# Changing a minibinder against an aminoglycoside phosphotransferase

The target is an aminoglycoside phosphotransferase from Streptosporangiaceae.

Target sequence: MNKAVFDEVSVLWAEHMGLTFPDGLRGVEIHGEPVAYLDFCMAGPLTSYVGSRRGVLDPDQLQTVRECARDLRALLPRVHRRENRAYVARLLRIADLIIGDATDQESSL

Starting binder sequence: SDYPEIVKENAPAMNKAIEKLRNGEKLTKEDKEALAQAYDILKILFKEAKENPELHAQLMSKDSLADQLSFLVDYVLANQ

Predicted structure:
């Protein structure tokens, strides 16, 4: 586990958990999925990643994070209000950090 | 926040969606909306738990997000 990555994810996740889902994104969909559901989909893997303090996800959880990142990245250009954009960007940053850490661990073998 | 009333009004839909999630069943749009609503409220409960060590321990004892969501619904209904 990369401690610097884990620490940054933990800070960003704590910030995210202090916020409610933005009203301006309710009813918005990306690739047929409600954006609010993407928020939910991230919660399971992130609870495991941060809560375990091990910074490790099983393959199914990592795949969920990758799929969410793909959708969040596609969504971001369509989100213009500062508060809404910050909410989406934070989630995407978290996802990218986790994906990058997982990729680095695989390469370090 | 008026989340206890929101949970009471939506508990059947929330519980149905949570059980489908546990069973790996395909989720409808309504199920996804119920889960998203429940999760947004769960975040509020976690904020309250910062000042309530027993509640925090109960939430942290759950092994999955589905179990935390079930706990939320049960917790609100028990505290009517």
């Amino acid at each position: 586990m990369n401690k610097a990555v884990f620490d940054e994810v933990s800070v960003l996740w704590a910030e995210h958990m202090g916020l409610t889902f933005p009203d301006g994104l309710r009813g918005v969909e990306i690739h047929g999925e409600p954006v609010a559901y993407l928020d939910f989909c991230m919660a399971g893997p992130l609870t495991s990643y941060v809560g375990s303090r091990r910074g490790v996800l099983d393959p199914d959880q990592l795949q969920t994070v990758r799929e969410c990142a793909r959708d969040l990245r596609a969504l971001l250009p369509r989100v213009h209000r500062r508060e809404n954009r910050a909410y989406v960007a934070r989630l995407l940053r978290i996802a990218d950090l986790i994906i990058g850490d997982a990729t680095d661990q695989e390469s370090s073998l | 926040s008026d989340y206890p009333e929101i949970v009471k009004e939506n508990a059947p839909a929330m519980n149905k969606a949570i059980e489908k999630l546990r069973n790996g069943e395909k989720l409808t749009k309504e199920d996804k909306e119920a889960l998203a609503q429940a999760y947004d409220i769960l975040k509020i409960l976690f904020k309250e738990a910062k000042e309530n060590p027993e509640l925090h321990a109960q939430l942290m004892s759950k092994d999955s997000l589905a179990d935390q969501l079930s706990f939320l619904v049960d917790y609100v209904l028990a505290n009517q």

All structures and outcomes here are computed predictions rather than measurements, so real binding may differ.

## L to Y at position 65

Problem: Binder L65, in helix 4, rests against target F40, A43 and G44. Suppose it becomes tyrosine. What happens to binding?

Solution: Little change is predicted, and the starting design remains the incumbent, the best design so far. Y65 touches the same target residues, so the larger ring seems to fit without adding anything.

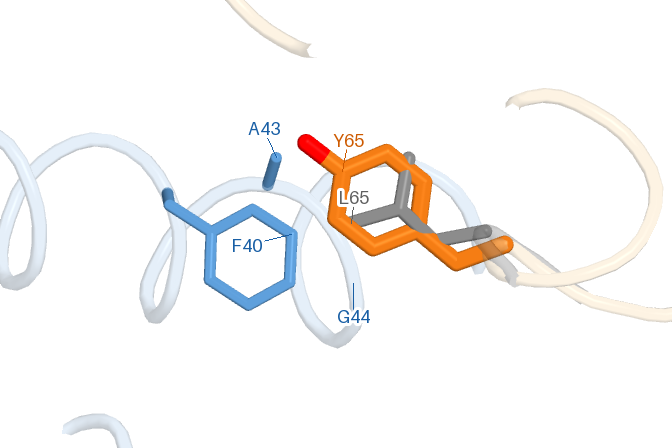
L to Y at binder position 65, with the old side chain gray, the new one orange, and target F40, A43 and G44 blue. The close-ups each come from a single predicted structure, whose polar contacts are dashed; the text counts only contacts that most of the models share.

## D to Q at position 40

Problem: Binder D40, in helix 2, forms a salt bridge with target R26 and a hydrogen bond to the backbone of target F21. Predict how glutamine here affects complex formation.

Solution: Complex formation is predicted to be favoured, and this variant becomes the incumbent. Q40 lies against target F21 and hydrogen-bonds to target D39. A neutral amide may suit the neighbourhood of that acidic residue well enough to outweigh the lost salt bridge.

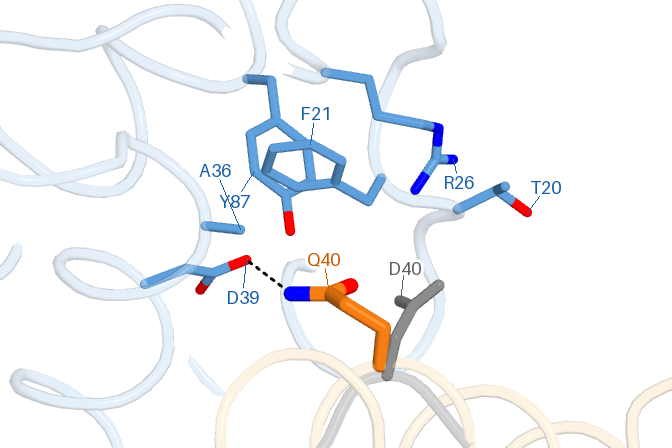
D to Q at binder position 40, with target F21, R26 and D39 among the residues shown.

## L to Y at position 65, alongside Q40

Problem: With Q40 in the binder, its L65 contacts target F40 and A43. Does tyrosine at position 65 improve binding in this setting?

Solution: No, it is predicted to be roughly neutral, and the incumbent stays. Y65 also reaches target G44, and binder L69 settles against target F40, but these extra contacts apparently count for little.

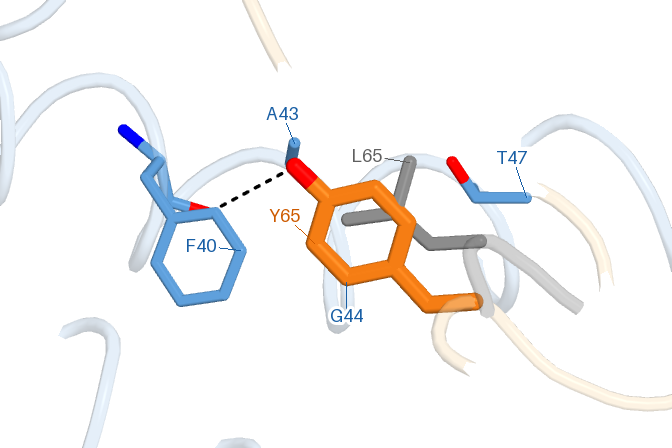
L to Y at binder position 65, beside target F40, A43, G44 and T47.

## L to K at position 69

Problem: Binder L69, in helix 4, only grazes target F40. Suppose lysine takes its place. What happens to binding?

Solution: It is expected to weaken, so L69 stays. K69 does lie against target F40, but a charged group is probably a poor neighbour for that nonpolar ring. Leucine may also support the binder's own packing better.

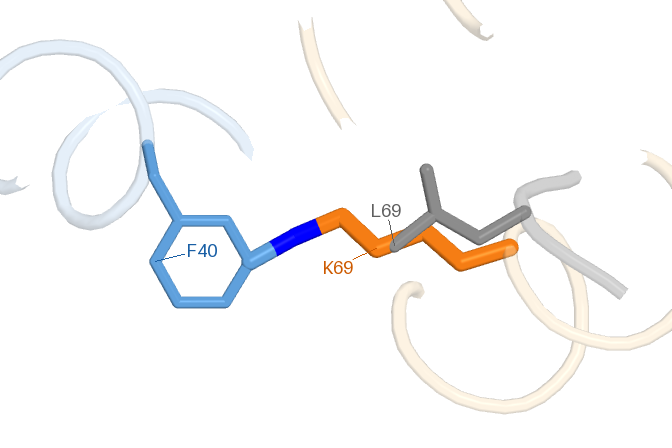
L to K at binder position 69, beside target F40.

## K to Y at position 32

Problem: Binder K32, in helix 2, makes a salt bridge with target E33 and leans on target Y37. Predict the effect of tyrosine here on complex formation.

Solution: Complex formation is predicted to be strongly disfavoured, and K32 is kept. The variant cannot be placed reliably on the target, so its contacts are unknown. Losing the charge pair and having to fit a rigid ring are both plausible causes.

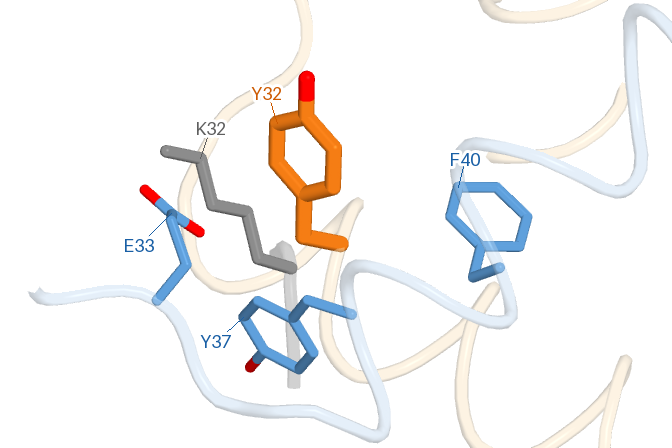
K to Y at binder position 32, with target E33, Y37 and F40.

## L to K at position 65

Problem: Binder L65 offers a nonpolar side chain to target F40 and A43. Does changing it to lysine improve binding?

Solution: No, predicted binding is about the same, and the incumbent stands. K65 keeps both contacts and hydrogen-bonds to target T47. Binder L69 gains contact with target F40, while binder Y39 loses target M17. The lysine's carbon chain probably substitutes for leucine, and the other shifts may cancel.

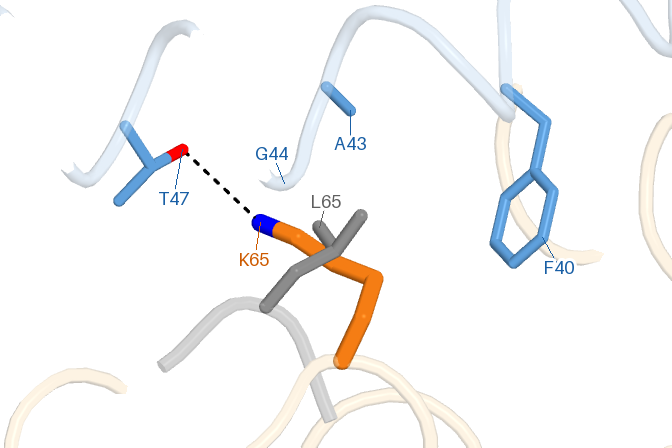
L to K at binder position 65, with target F40, A43, G44 and T47.

## L to S at position 65

Problem: Suppose binder L65, which touches target F40 and A43, shrinks to a polar serine. What happens to binding?

Solution: Hardly any change is expected, so L65 remains. S65 touches only F40 on the target, and binder L69 now meets that ring too. Since aromatic, charged and small side chains all fare alike, position 65 appears to contribute little that is specific.

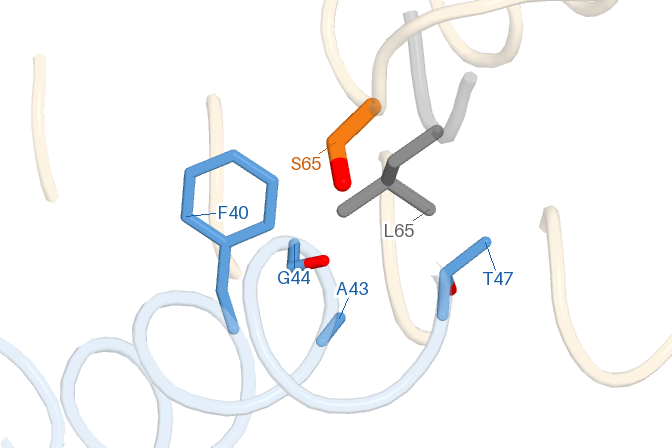
L to S at binder position 65, near target F40, A43, G44 and T47.

## K to T at position 43

Problem: Binder K43 sits in helix 2. On the target, it rests on M17, forms a salt bridge with D39, and hydrogen-bonds to Y87 and the L19 backbone. Predict how threonine here affects complex formation.

Solution: The complex is predicted to be disfavoured, and K43 stays. T43 retains only the contact with target M17, and binder Q40 loses its hydrogen bond to target D39. Threonine is probably too short to reach the lysine's polar partners.

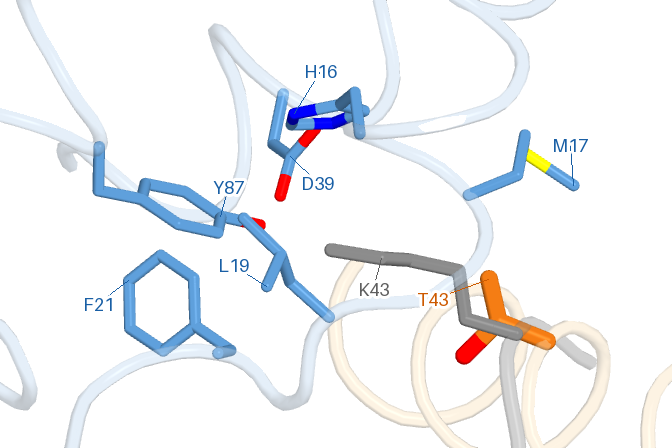
K to T at binder position 43, with target M17, L19, D39 and Y87 among the residues shown.

## L to F at position 35

Problem: Binder L35, in helix 2, presses against target F40. Does phenylalanine here improve binding?

Solution: No, it makes predicted binding worse, and the incumbent is unchanged. F35 still meets target F40, but binder L21 no longer does. The added bulk may crowd the target's ring and hold it away from other binder residues.

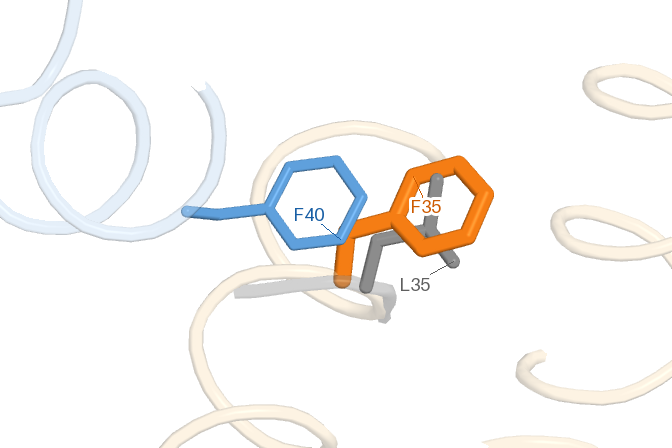
L to F at binder position 35, next to target F40.

## Y to E at position 39

Problem: Binder Y39, in helix 2, spreads across target M17, D39, F40 and A43. Suppose glutamate replaces it. What happens to binding?

Solution: It is expected to weaken, so Y39 is retained. E39 keeps target F40 and A43 but loses target M17 and brings a negative charge close to target D39. Repulsion and reduced packing probably outweigh a new hydrogen bond from binder K43 to the backbone of target H16.

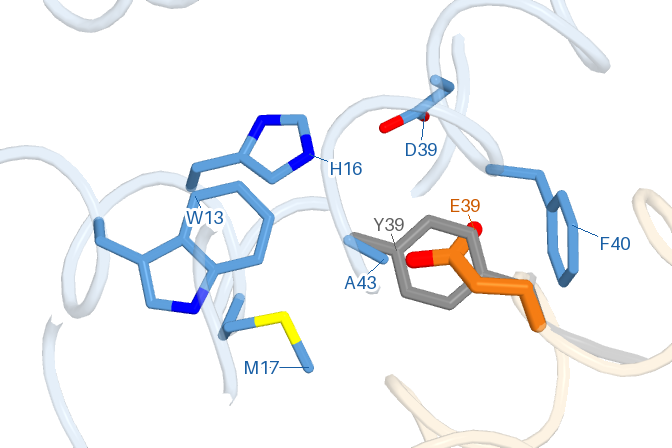
Y to E at binder position 39, with target W13, H16, M17, D39, F40 and A43.

## Y to M at position 39

Problem: Binder Y39, lying against target M17, D39, F40 and A43, changes to uncharged methionine. Predict the outcome for complex formation.

Solution: Complex formation is predicted to be disfavoured, and Y39 again stays. M39 touches the same target residues, and binder K43 gains a hydrogen bond to target H16, so the contacts do not explain the decline. With both replacements faring worse, the site may prefer tyrosine's flat ring or its hydroxyl.

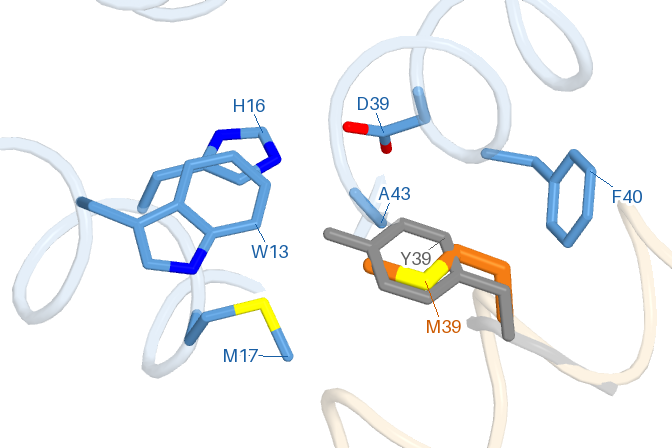
Y to M at binder position 39, with target W13, H16, M17, D39, F40 and A43.

## K to V at position 43

Problem: Binder K43 touches target M17 and makes polar links to target L19, D39 and Y87. Does nonpolar valine here improve binding?

Solution: No, binding is predicted to worsen, and the incumbent holds. V43 reaches only target M17. Binder Y39 loses its own contact with that residue, and binder Q40 switches its hydrogen bond from target D39 to target R26. As with threonine, packing alone seems unable to replace the lysine's charged tip.

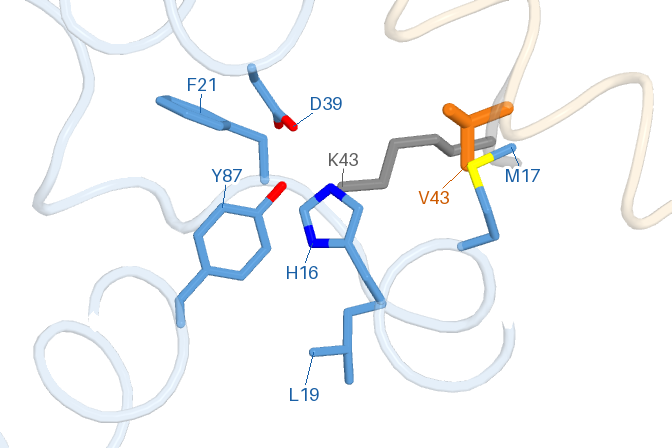
K to V at binder position 43, with target H16, M17, L19, F21, D39 and Y87.

## I to Q at position 44

Problem: Binder I44, in helix 2, has no consistent contact with the target. Suppose it becomes glutamine. What happens to binding?

Solution: Little change is predicted, and I44 is kept. Q44 finds no lasting partner on the target either, which probably explains why the added polarity makes so little difference.

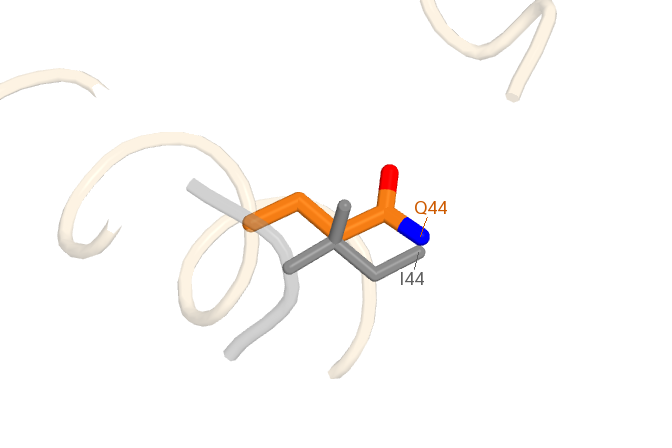
I to Q at binder position 44, with no target residue near enough to show.

## K to W at position 43

Problem: Binder K43 runs past target M17 to bond with target L19, D39 and Y87. Predict how tryptophan here affects complex formation.

Solution: The complex is predicted to be strongly disfavoured, so K43 remains. No reliable bound arrangement emerges for the variant. The bulky indole presumably fits poorly where a slender chain lies, and it cannot reproduce the amino group's bonds.

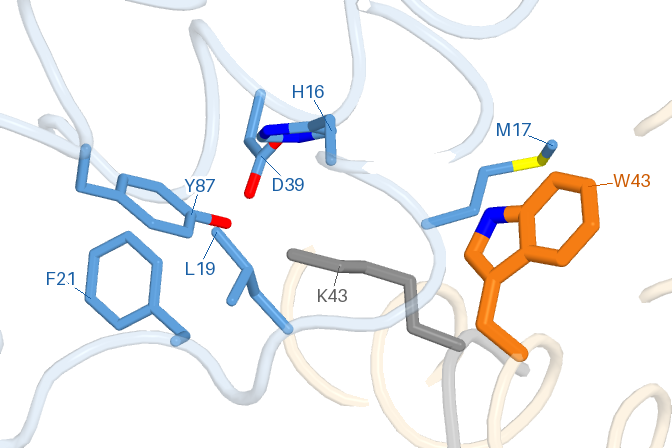
K to W at binder position 43, near target H16, M17, L19, F21, D39 and Y87.

## L to G at position 35

Problem: Binder L35 contacts target F40 from helix 2. Does changing it to glycine, which has no side chain, improve binding?

Solution: Yes, predicted binding improves greatly, and the new incumbent carries G35 with Q40. G35 scarcely brushes target F40, but binder L27 now meets that ring, and binder E33 and A36 settle against target Y37. Binder Q40 loses its hydrogen bond to target D39.

Glycine usually destabilises a helix, yet here the freed space may let the surrounding surfaces fit together better. That reading also suits the poorer result with bulky phenylalanine.

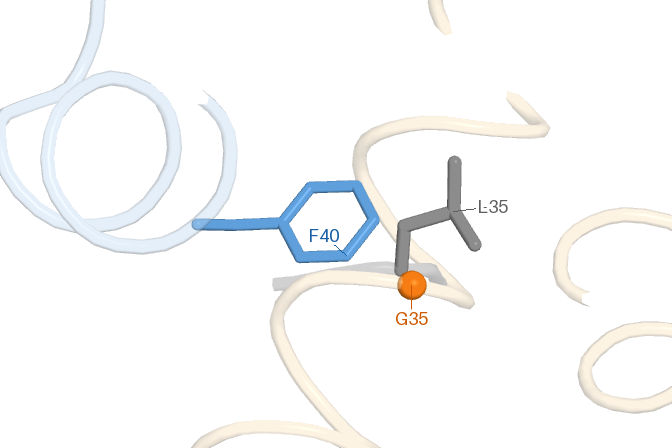
L to G at binder position 35, next to target F40.

## D to T at position 63

Problem: Binder D63, in a loop, makes only glancing contact with target T47. Suppose threonine replaces it. What happens to binding?

Solution: It is expected to improve, and T63 joins G35 and Q40 in the incumbent. T63 nestles against target G51. Glycine leaves the target's helix backbone exposed, and threonine's methyl group probably suits that surface better than a strongly hydrated carboxylate does.

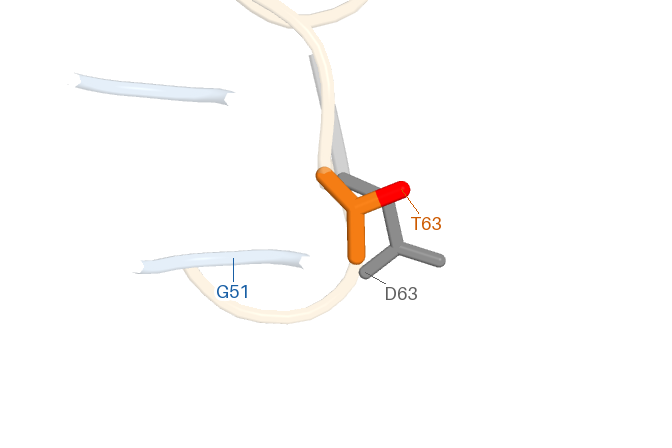
D to T at binder position 63, beside target G51.

## K to A at position 43

Problem: Binder K43 now hydrogen-bonds to the backbones of target H16 and L19 and the side chains of target H16 and Y87, while lying against target M17, L19 and Y87. Predict the effect of alanine here on complex formation.

Solution: Complex formation is predicted to be strongly disfavoured, and the incumbent keeps K43. The variant's placement is too uncertain to assign contacts. A methyl group can make none of those hydrogen bonds, so their loss is the likely cause.

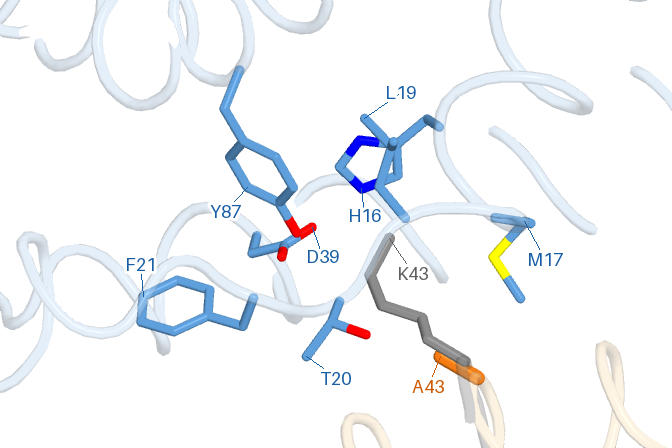
K to A at binder position 43, with target H16, M17, L19 and Y87 among the residues shown.

## L to F at position 27

Problem: Binder L27, in a loop, rests on target F40 in the incumbent. Does phenylalanine here improve binding?

Solution: No, the prediction is roughly neutral, and L27 stays. F27 keeps the contact with target F40, while binder A36 trades target Y37 and F40 for the target's own A36. Either nonpolar side chain seems adequate, perhaps because the loop can adjust.

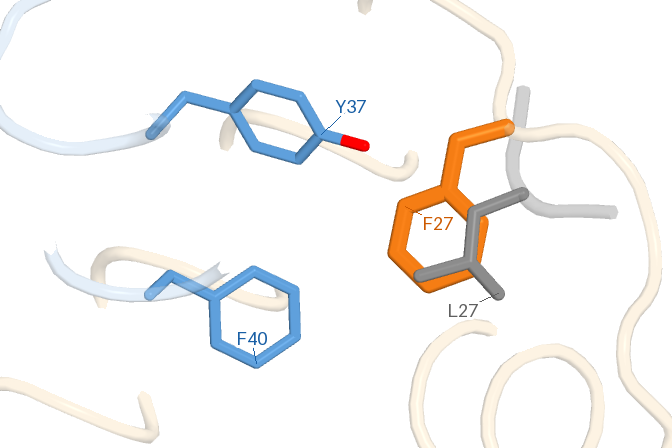
L to F at binder position 27, with target Y37 and F40.

## The final design and what the target favours

The best design overall combines L to G at position 35, D to Q at position 40 and D to T at position 63. It is predicted to bind far better than the start, and its interface is modelled with confidence.

Final binder sequence: SDYPEIVKENAPAMNKAIEKLRNGEKLTKEDKEAGAQAYQILKILFKEAKENPELHAQLMSKTSLADQLSFLVDYVLANQ

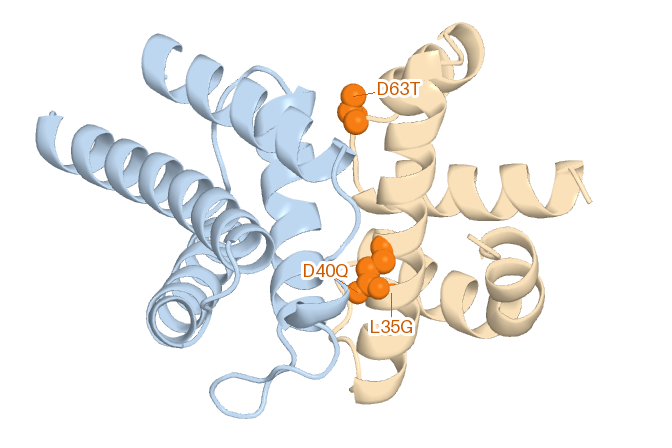
The final complex, with the target pale blue, the binder pale orange, and the side chains that differ from the start as orange spheres.

The predictions favour an interface carried by the binder's helix 2. Position 43 calls for lysine, whose long chain passes target M17 to hydrogen-bond with target H16, L19 and Y87. Position 39 favours tyrosine, which covers target M17, F40 and A43 and, in the final design, hydrogen-bonds to target H16 and D39. Position 32 favours lysine, paired with target E33 and resting on target Y37.

Around these binder residues, the predictions prefer glycine at 35, apparently to leave room for target F40, neutral glutamine at 40 near target F21 and R26, and threonine at 63 against target G51. Binder position 27 accepts leucine or phenylalanine, while 44 and 65 tolerate the changes tried.

For predicted binding, the things to avoid in the binder are shorter or aromatic replacements for K43, tyrosine at 32, glutamate or methionine at 39, added bulk at 35, and lysine at 69 beside target F40.